# Designing a minibinder against a PTS sugar transporter subunit IIA

The target is PTS sugar transporter subunit IIA from Bacillota.

Target sequence: MPKEAINEDEDEELVFNENNENFVSPAKGKIVALENVPDETFSKKMLGDGFAIDIIDGKIVSPISGKLETVFSSGHAFGIKGTNGEVLIHVGIDTVALNGDGFDVAVKQGDMVKQGDVLVNVDLKRIHELGKSTLTMVLFPDGKKVNILDINKDVKIGQRICVE

Starting binder sequence: QVEKARAIEESYGDHTVVFDKKPRKIDESSDLIFALSYQAKLIADNPDKADRIVKMLEEQGITVRFIGEAEQ

Here is the predicted structure of the unmutated complex.
């Protein structure tokens, strides 16, 4: 069937027509089950269900379109509220302690972002030199249960991820 | 009260979290404190989702209590 979407004015509805499955990977890396994150704050779901990405590139984008309800002062975490709820991106473990070192934030609290917009560029080498993990958590703190089918698979920035 | 601060610091060890019913600024002092502060604010801002969020935490063995004005 025609996937070509010949008319450009129609394509944008697909991006916004997503209720609960229009979700892209915010980063490039390997998907890790949340229970295997070596920090109980995350693995015990204190910030909700989700998954992690063992990122290999420092470009982090928004997985959904929505409002940036929270941009954290160290630039390591972002709360995005979309139509179907809130997604929290948390770059690294204990990276709040770096006070912004290694984080080049591209957005501000209150901004409206589209799926795929850059949130932060992370200097992975710098973070690792400072002794911190860059394992990046993707969390659903409003209690939505998620089922990630791509555990242990590699993903690219903007690649669709099935989140049920 | 003094016990609000102590409960936040100890909830990790005894699996109990104490949430203030009033809106709060998110505390970023550590990942654990941030998580508790974030969830408390999310519940306060979204009362219709509170039961689901509390149930999620309780399924992980975390007891949730709420405090607010002094008579609680």
């Amino acid at each position: 069937m025609p996937k070509e979407a010949i008319n450009e004015d129609e394509d944008e509805e697909l991006v916004f027509n997503e209720n609960n499955e229009n979700f892209v990977s915010p980063a490039k890396g390997k998907i890790v089950a949340l229970e295997n994150v070596p920090d109980e704050t995350f693995s015990k779901k204190m910030l909700g269900d989700g998954f992690a990405i063992d990122i290999i590139d420092g470009k982090i984008v928004s997985p959904i379109s929505g409002k940036l309800e929270t941009v954290f002062s160290s630039g390591h975490a972002f709360g995005i509220k979309g139509t179907n709820g809130e997604v929290l991106i948390h770059v690294g473990i204990d990276t709040v302690a770096l006070n912004g070192d290694g984080f080049d934030v591209a957005v501000k609290q209150g901004d409206m972002v589209k799926q795929g917009d850059v949130l932060v560029n992370v200097d992975l080498k710098r973070i690792h030199e400072l002794g911190k993990s860059t394992l990046t958590m993707v969390l659903f703190p409003d209690g939505k249960k998620v089922n990630i089918l791509d555990i242990n698979k590699d993903v690219k920035i903007g690649q669709r991820i099935c989140v049920e | 009260q003094v016990e609000k601060a102590r409960a936040i610091e100890e909830s990790y060890g005894d699996h109990t979290v104490v949430f203030d019913k009033k809106p709060r600024k998110i505390d970023e002092s550590s990942d654990l404190i941030f998580a508790l502060s974030y969830q408390a604010k999310l519940i306060a801002d979204n009362p219709d989702k509170a039961d689901r969020i509390v149930k999620m935490l309780e399924e992980q063995g975390i007891t949730v209590r709420f405090i607010g004005e002094a008579e609680q």

All structures and binding outcomes here are computed predictions, with no measured affinities behind them.

## Helices 1 and 2

The first step gives the binder serine in place of Asp31 and phenylalanine in place of Ala35, and the model expects diminished binding. Asp31 hydrogen-bonds to the target's His90 and the backbone of its Asp94, while Ala35 rests against the target's Leu47. The variant has no reliable predicted pose, so lost hydrogen bonds cannot be told apart from crowding by the new ring. The starting binder remains the working design.

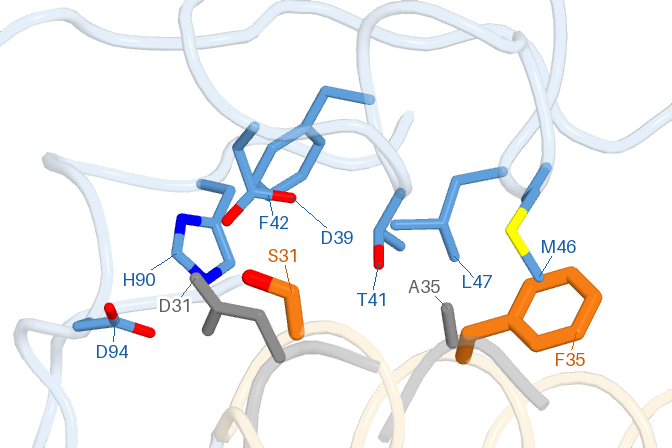
Ser31 and Phe35 near the target's Leu47, His90 and Asp94, with old side chains gray, new ones orange and target residues blue. The close-ups each come from a single predicted structure, whose polar contacts are dashed; some don't hold up in repeat predictions, and the text doesn't count them.

With valine in place of Leu57, the binder will likely bind no differently. Leu57, in helix 2, touches the target's Met46, which the shorter valine does not reach. The binder's Gln60 picks up a contact with that methionine, perhaps offsetting the loss. Leucine stays.

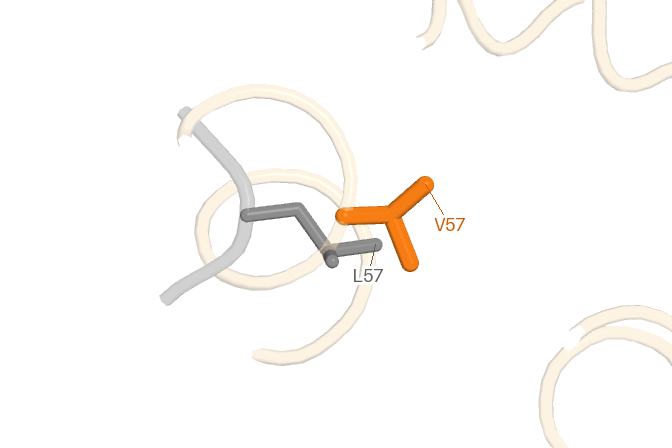
Valine in place of Leu57, with the old binder laid onto the new pose and no target residue close enough to draw.

Glutamine in place of Arg52 is likely neutral for binding. This helix 2 arginine forms a salt bridge with the target's Asp142 and a hydrogen bond to its backbone. Glutamine gives up the salt bridge but keeps the hydrogen bond, suggesting that the charge is dispensable. The mutation is not adopted.

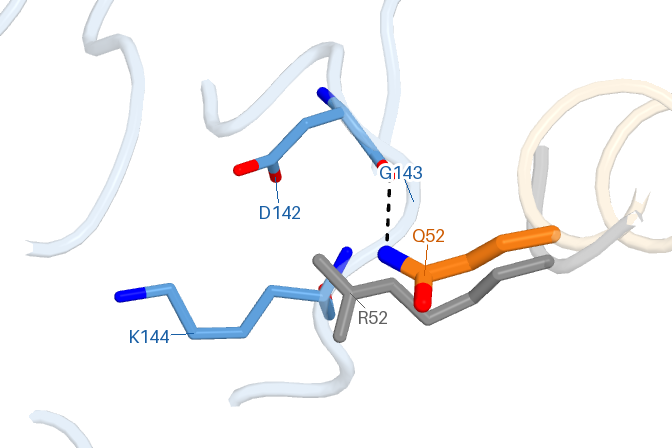
Glutamine in place of Arg52, beside the target's Asp142 and Gly143.

The predicted effect of valine in place of Leu42, together with arginine in place of Met56, is an improvement. Val42, in helix 1, preserves leucine's contacts with the target's Pro141 and Asp142. In helix 2, Arg56 lies against the target's Lys45 and Gly48, where methionine touched Gly48 and Gly143. Farther away, the binder's Ser30 gains a hydrogen bond to the target's Asp94, while the binder's Asp31 loses its bond to the target's His90. Neither mutation can be credited alone, and both enter the working design.

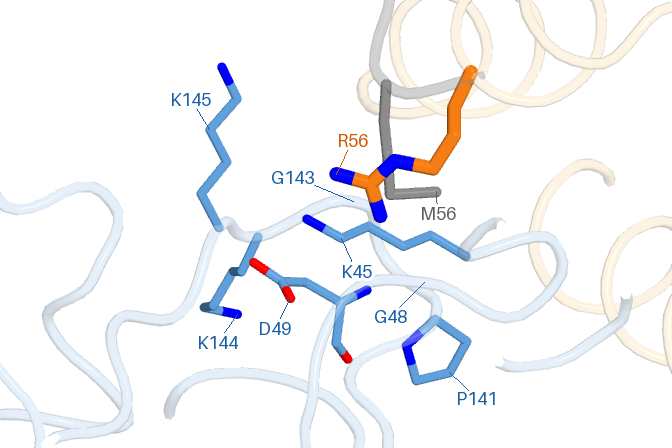
Arginine in place of Met56, with the target's Lys45, Gly48 and Gly143.

The variant with leucine in place of Ala35 is predicted to bind less tightly than the working design. Alanine touches only the target's Leu47, whereas leucine also reaches its Phe42, Phe72 and His90. However, the binder's neighboring Phe34 loses the target's Leu47, and its Asp31 and Leu32 lose their hold on the target's Thr41. A larger side chain probably disturbs the seating of helix 1, so extra contacts need not mean a better fit. Alanine stays.

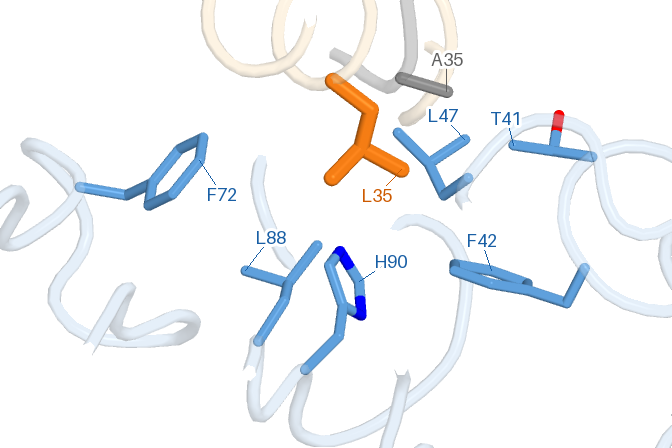
Leucine in place of Ala35, among the target's Phe42, Leu47, Phe72 and His90.

## Strand 1 and the middle of helix 1

Given alanine in place of Glu10, the model expects greatly improved binding. Neither side chain at this strand 1 position makes a lasting contact with the target, so direct contacts do not explain the result. Nearby, the binder's Tyr12 gains a hydrogen bond to the target's Lys44 and a contact with its Met46, although some contacts with the target's Asp94 disappear. Removing a negative charge may help against this acidic protein, or the binder may settle differently. Ala10 joins the working design.

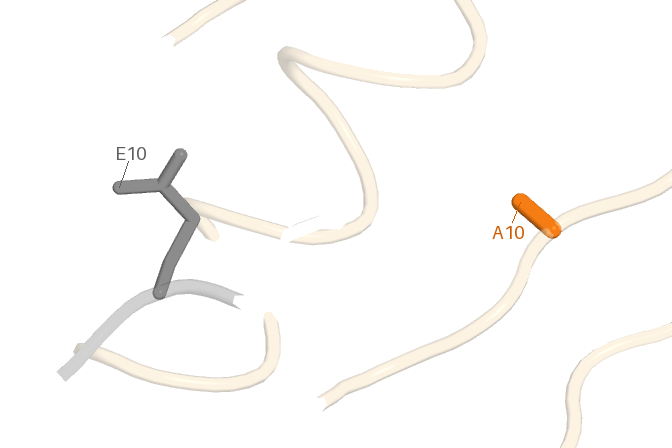
Alanine in place of Glu10, with the old binder laid onto the new pose and no target residue close enough to draw.

If the binder is given histidine in place of Tyr38, it will likely bind about as well. Tyrosine spreads over the target's Leu47, Thr70, Leu88 and Pro141 and hydrogen-bonds to its Glu86. The smaller ring keeps Leu47, Pro141 and the hydrogen bond, which may be the part of the job that matters. Tyrosine is retained.

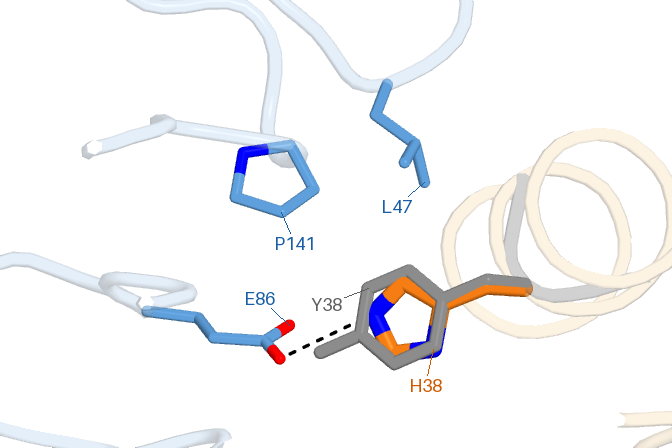
Histidine in place of Tyr38, near the target's Leu47, Glu86 and Pro141, with the old binder laid onto the new pose.

Methionine in place of Gln39 is likely to leave binding unchanged. Glutamine lies against the target's Leu47 and Pro141 and donates a hydrogen bond to the proline's backbone. Methionine cannot donate that bond, but it is similarly long and unbranched and touches both residues. Shape therefore seems more important here than polarity. The working design keeps glutamine.

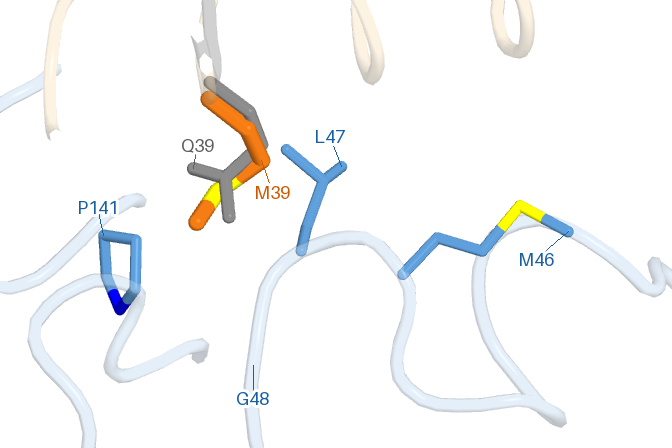
Methionine in place of Gln39, beside the target's Leu47 and Pro141.

The expected effect of valine in place of Gln39 is a reduction in binding. Short and branched, valine loses the target's Leu47 and Pro141 and only grazes its Met46. Since methionine manages without the hydrogen bond, lost reach is the likelier cause. Valine is set aside.

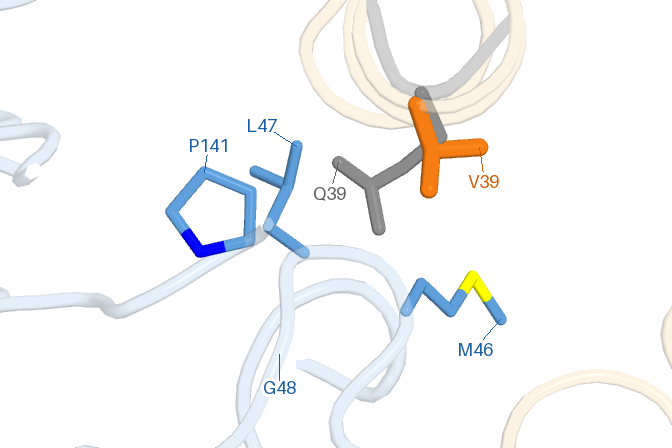
Valine in place of Gln39, with the target's Met46, Leu47 and Pro141.

## The rim and the hydrophobic center

The variant with serine in place of Arg56 is predicted to bind as tightly as the working design. By this stage, arginine hydrogen-bonds to the backbone of the target's Gly143 but also sits near the like charge of its Lys145. Serine makes no stable contact, so an attraction and a repulsion may be disappearing together. Arginine stays.

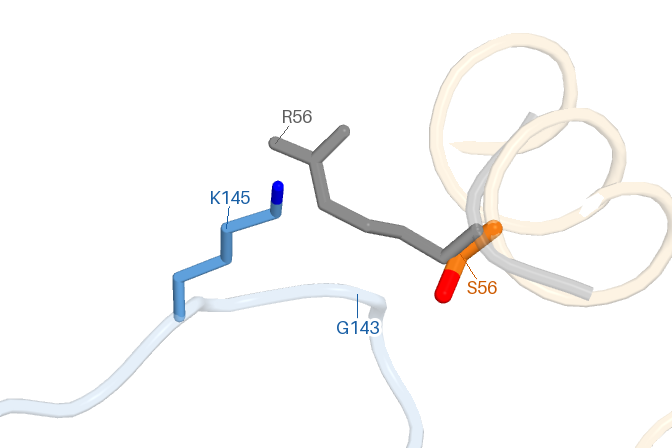
Serine in place of Arg56, near the target's Gly143 and Lys145.

Given alanine in place of Glu28, the model expects unaltered binding. This loop glutamate hydrogen-bonds to the side chain and backbone of the target's Ser73, whereas alanine merely brushes the target's Val96. Such bonds may be worth little because water can satisfy the same groups. The mutation is not kept.

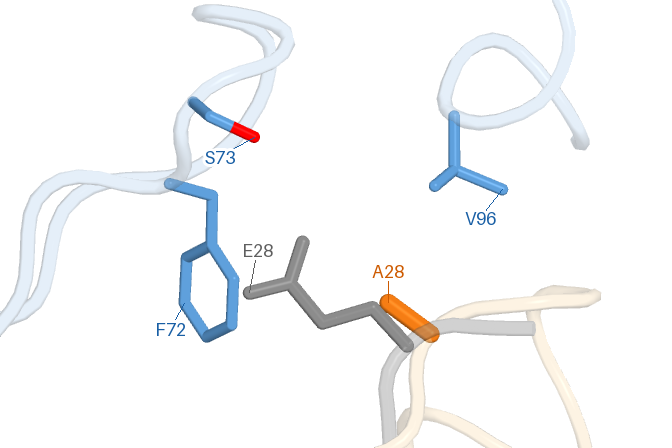
Alanine in place of Glu28, with the target's Phe72, Ser73 and Val96.

With tryptophan in place of Gln39 and isoleucine in place of Lys49, the binder will likely bind far worse. Tryptophan still touches the target's Leu47 and Pro141, but hydrogen-bonds to the backbone of Met46 instead of Pro141. The binder's Ala35 and Val42 lose contacts, as though the bulky ring were displacing helix 1. In the loop between the helices, isoleucine gives up lysine's salt bridge with the target's Asp142. Either mutation could be responsible, and both are dropped.

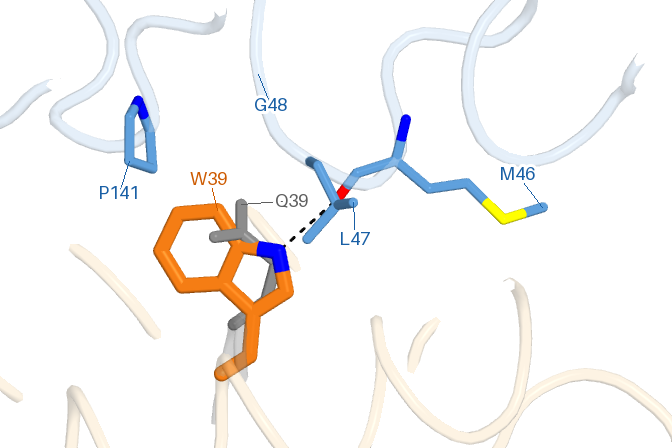
Tryptophan in place of Gln39, beside the target's Met46, Leu47 and Pro141.

Methionine in place of Phe34 is likely beneficial for binding. Phenylalanine contacts the target's Leu47, Phe72 and Leu88, and methionine keeps Leu47 and Phe72. With no new contact to explain the gain, one possibility is that a flexible chain fits this hydrophobic patch more comfortably than a rigid ring. Met34 enters the working design.

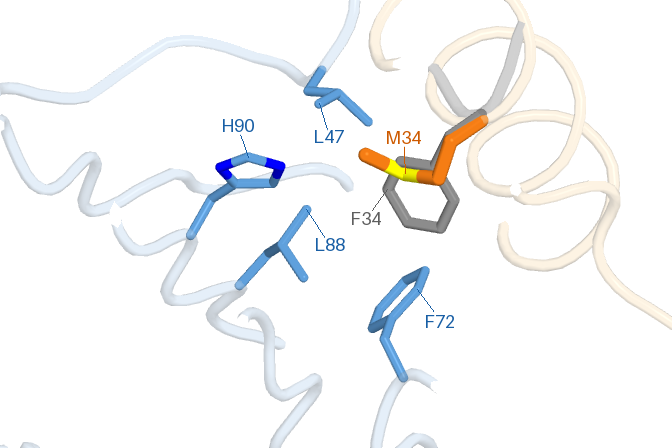
Methionine in place of Phe34, among the target's Leu47, Phe72 and Leu88.

## Around the target's Met46 and Asp142 loops

The predicted effect of phenylalanine in place of Tyr12, with lysine in place of Arg52, is neutral. Either ring at position 12 rests on the target's Met46, so the hydroxyl appears unnecessary. Lysine loses arginine's backbone hydrogen bond to the target's Asp142 and its contact with Gly143, at no evident cost to the pair. Neither mutation is adopted.

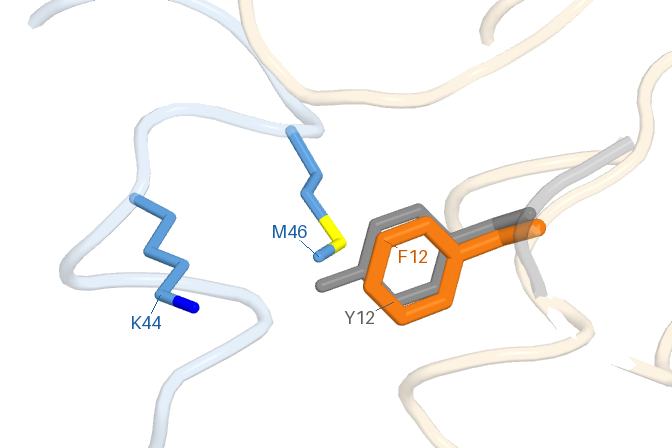
Phenylalanine in place of Tyr12, near the target's Lys44 and Met46.

The variant with leucine in place of Gln39 is predicted to bind much less tightly. Leucine touches the target's Met46 and Leu47 but loses both the contact and the hydrogen bond with Pro141. The binder's Met34 also comes away from the target's Leu47. As with valine, a branched side chain seems unable to span Leu47 and Pro141 the way glutamine and methionine do. Glutamine stays.

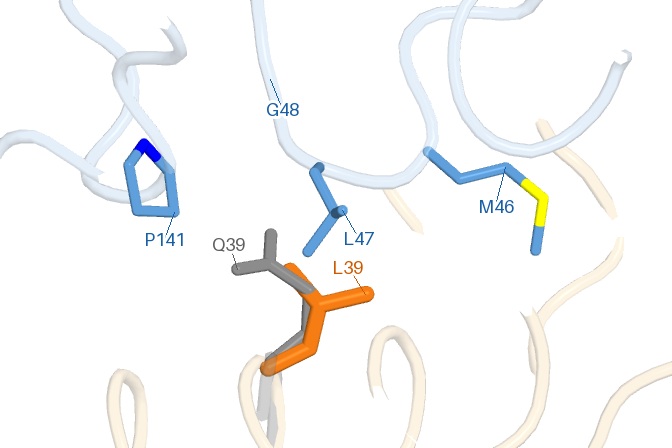
Leucine in place of Gln39, with the target's Met46, Leu47 and Pro141.

Given tyrosine in place of Arg52, the model expects much the same binding. The ring keeps the contact with the target's Gly143 but not the hydrogen bond to the backbone of its Asp142. Taken with glutamine and lysine, this suggests an undemanding position. The working design is unchanged.

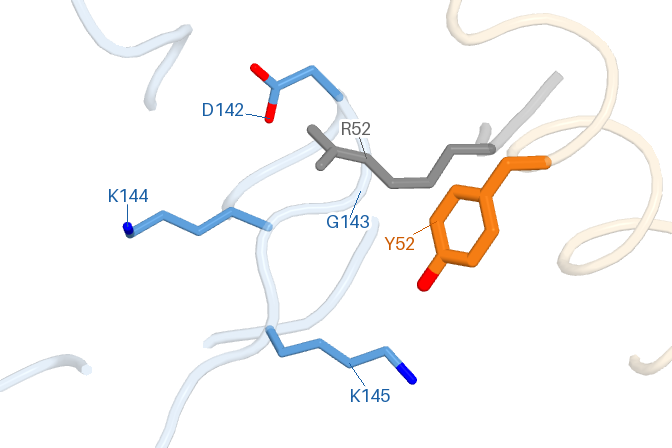
Tyrosine in place of Arg52, beside the target's Asp142 and Gly143.

If the binder is given leucine in place of Ala35 and glycine in place of Lys49, it will likely bind far worse. Leu35 adds the target's Thr41 and Met46 to alanine's contact with Leu47, but the binder's Met34 and Tyr38 both lose Leu47. Glycine removes the salt bridge to the target's Asp142 and may loosen the binder's loop. Leucine alone was already unfavorable in an earlier design, so the larger drop hints at a role for Lys49 without proving it. Both mutations are discarded.

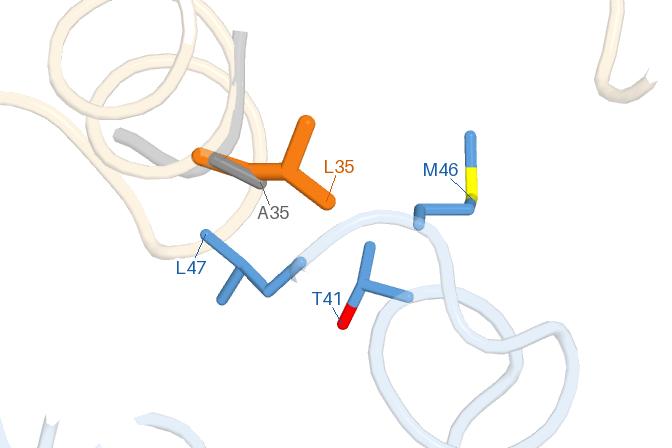
Leucine in place of Ala35, with the target's Thr41, Met46 and Leu47.

Isoleucine in place of Val18, with methionine in place of Arg56, is likely neutral for binding. Position 18, in strand 2, makes no persistent target contact with either side chain. Methionine trades arginine's backbone hydrogen bond to the target's Gly143 for contact with its Gly48, while still touching Gly143. As with serine, the arginine seems replaceable, and the working design stands.

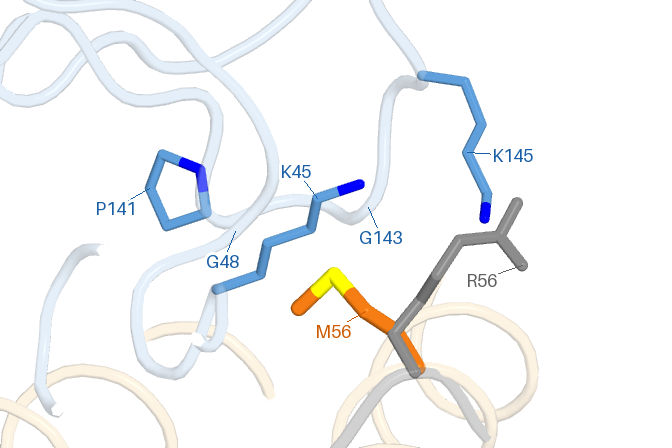
Methionine in place of Arg56, near the target's Gly48 and Gly143.

## What the target wants from a binder

The best design carries Ala10, Met34, Val42 and Arg56. It is predicted to bind far better than the starting binder, with a confidently modelled interface.

Final binder sequence: QVEKARAIEASYGDHTVVFDKKPRKIDESSDLIMALSYQAKVIADNPDKADRIVKRLEEQGITVRFIGEAEQ

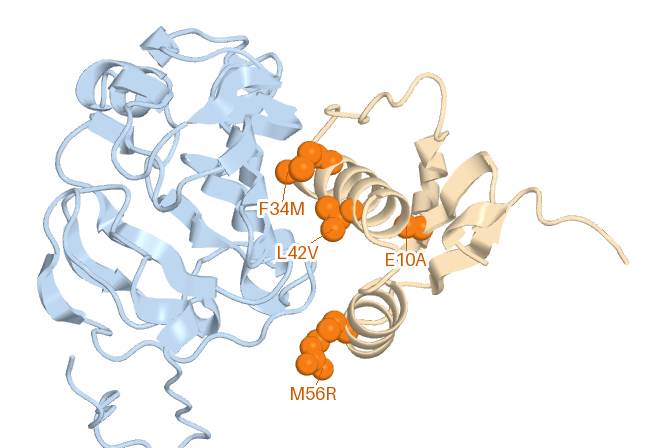
The whole final complex, with the target pale blue, the binder pale orange and side chains that differ from the start as orange spheres.

The predictions favor a closely fitted helix 1 over the target's Leu47, Phe72 and Pro141. On the binder, this means flexible methionine at 34, small alanine at 35, a tyrosine or histidine at 38 that can hydrogen-bond to the target's Glu86, and long, unbranched glutamine or methionine at 39. Away from direct contact, they strongly prefer alanine to glutamate at 10.

Binder Val42 is favored only as part of a pair with Arg56. Asp31 and Lys49, which meet the target's His90 and Asp142 respectively, are sensible to keep, although neither was mutated alone. Binder positions 28, 52, 56 and 57 tolerate the replacements tried. The changes to avoid are larger side chains at 35 and branched ones at 39, with tryptophan at 39 also suspect.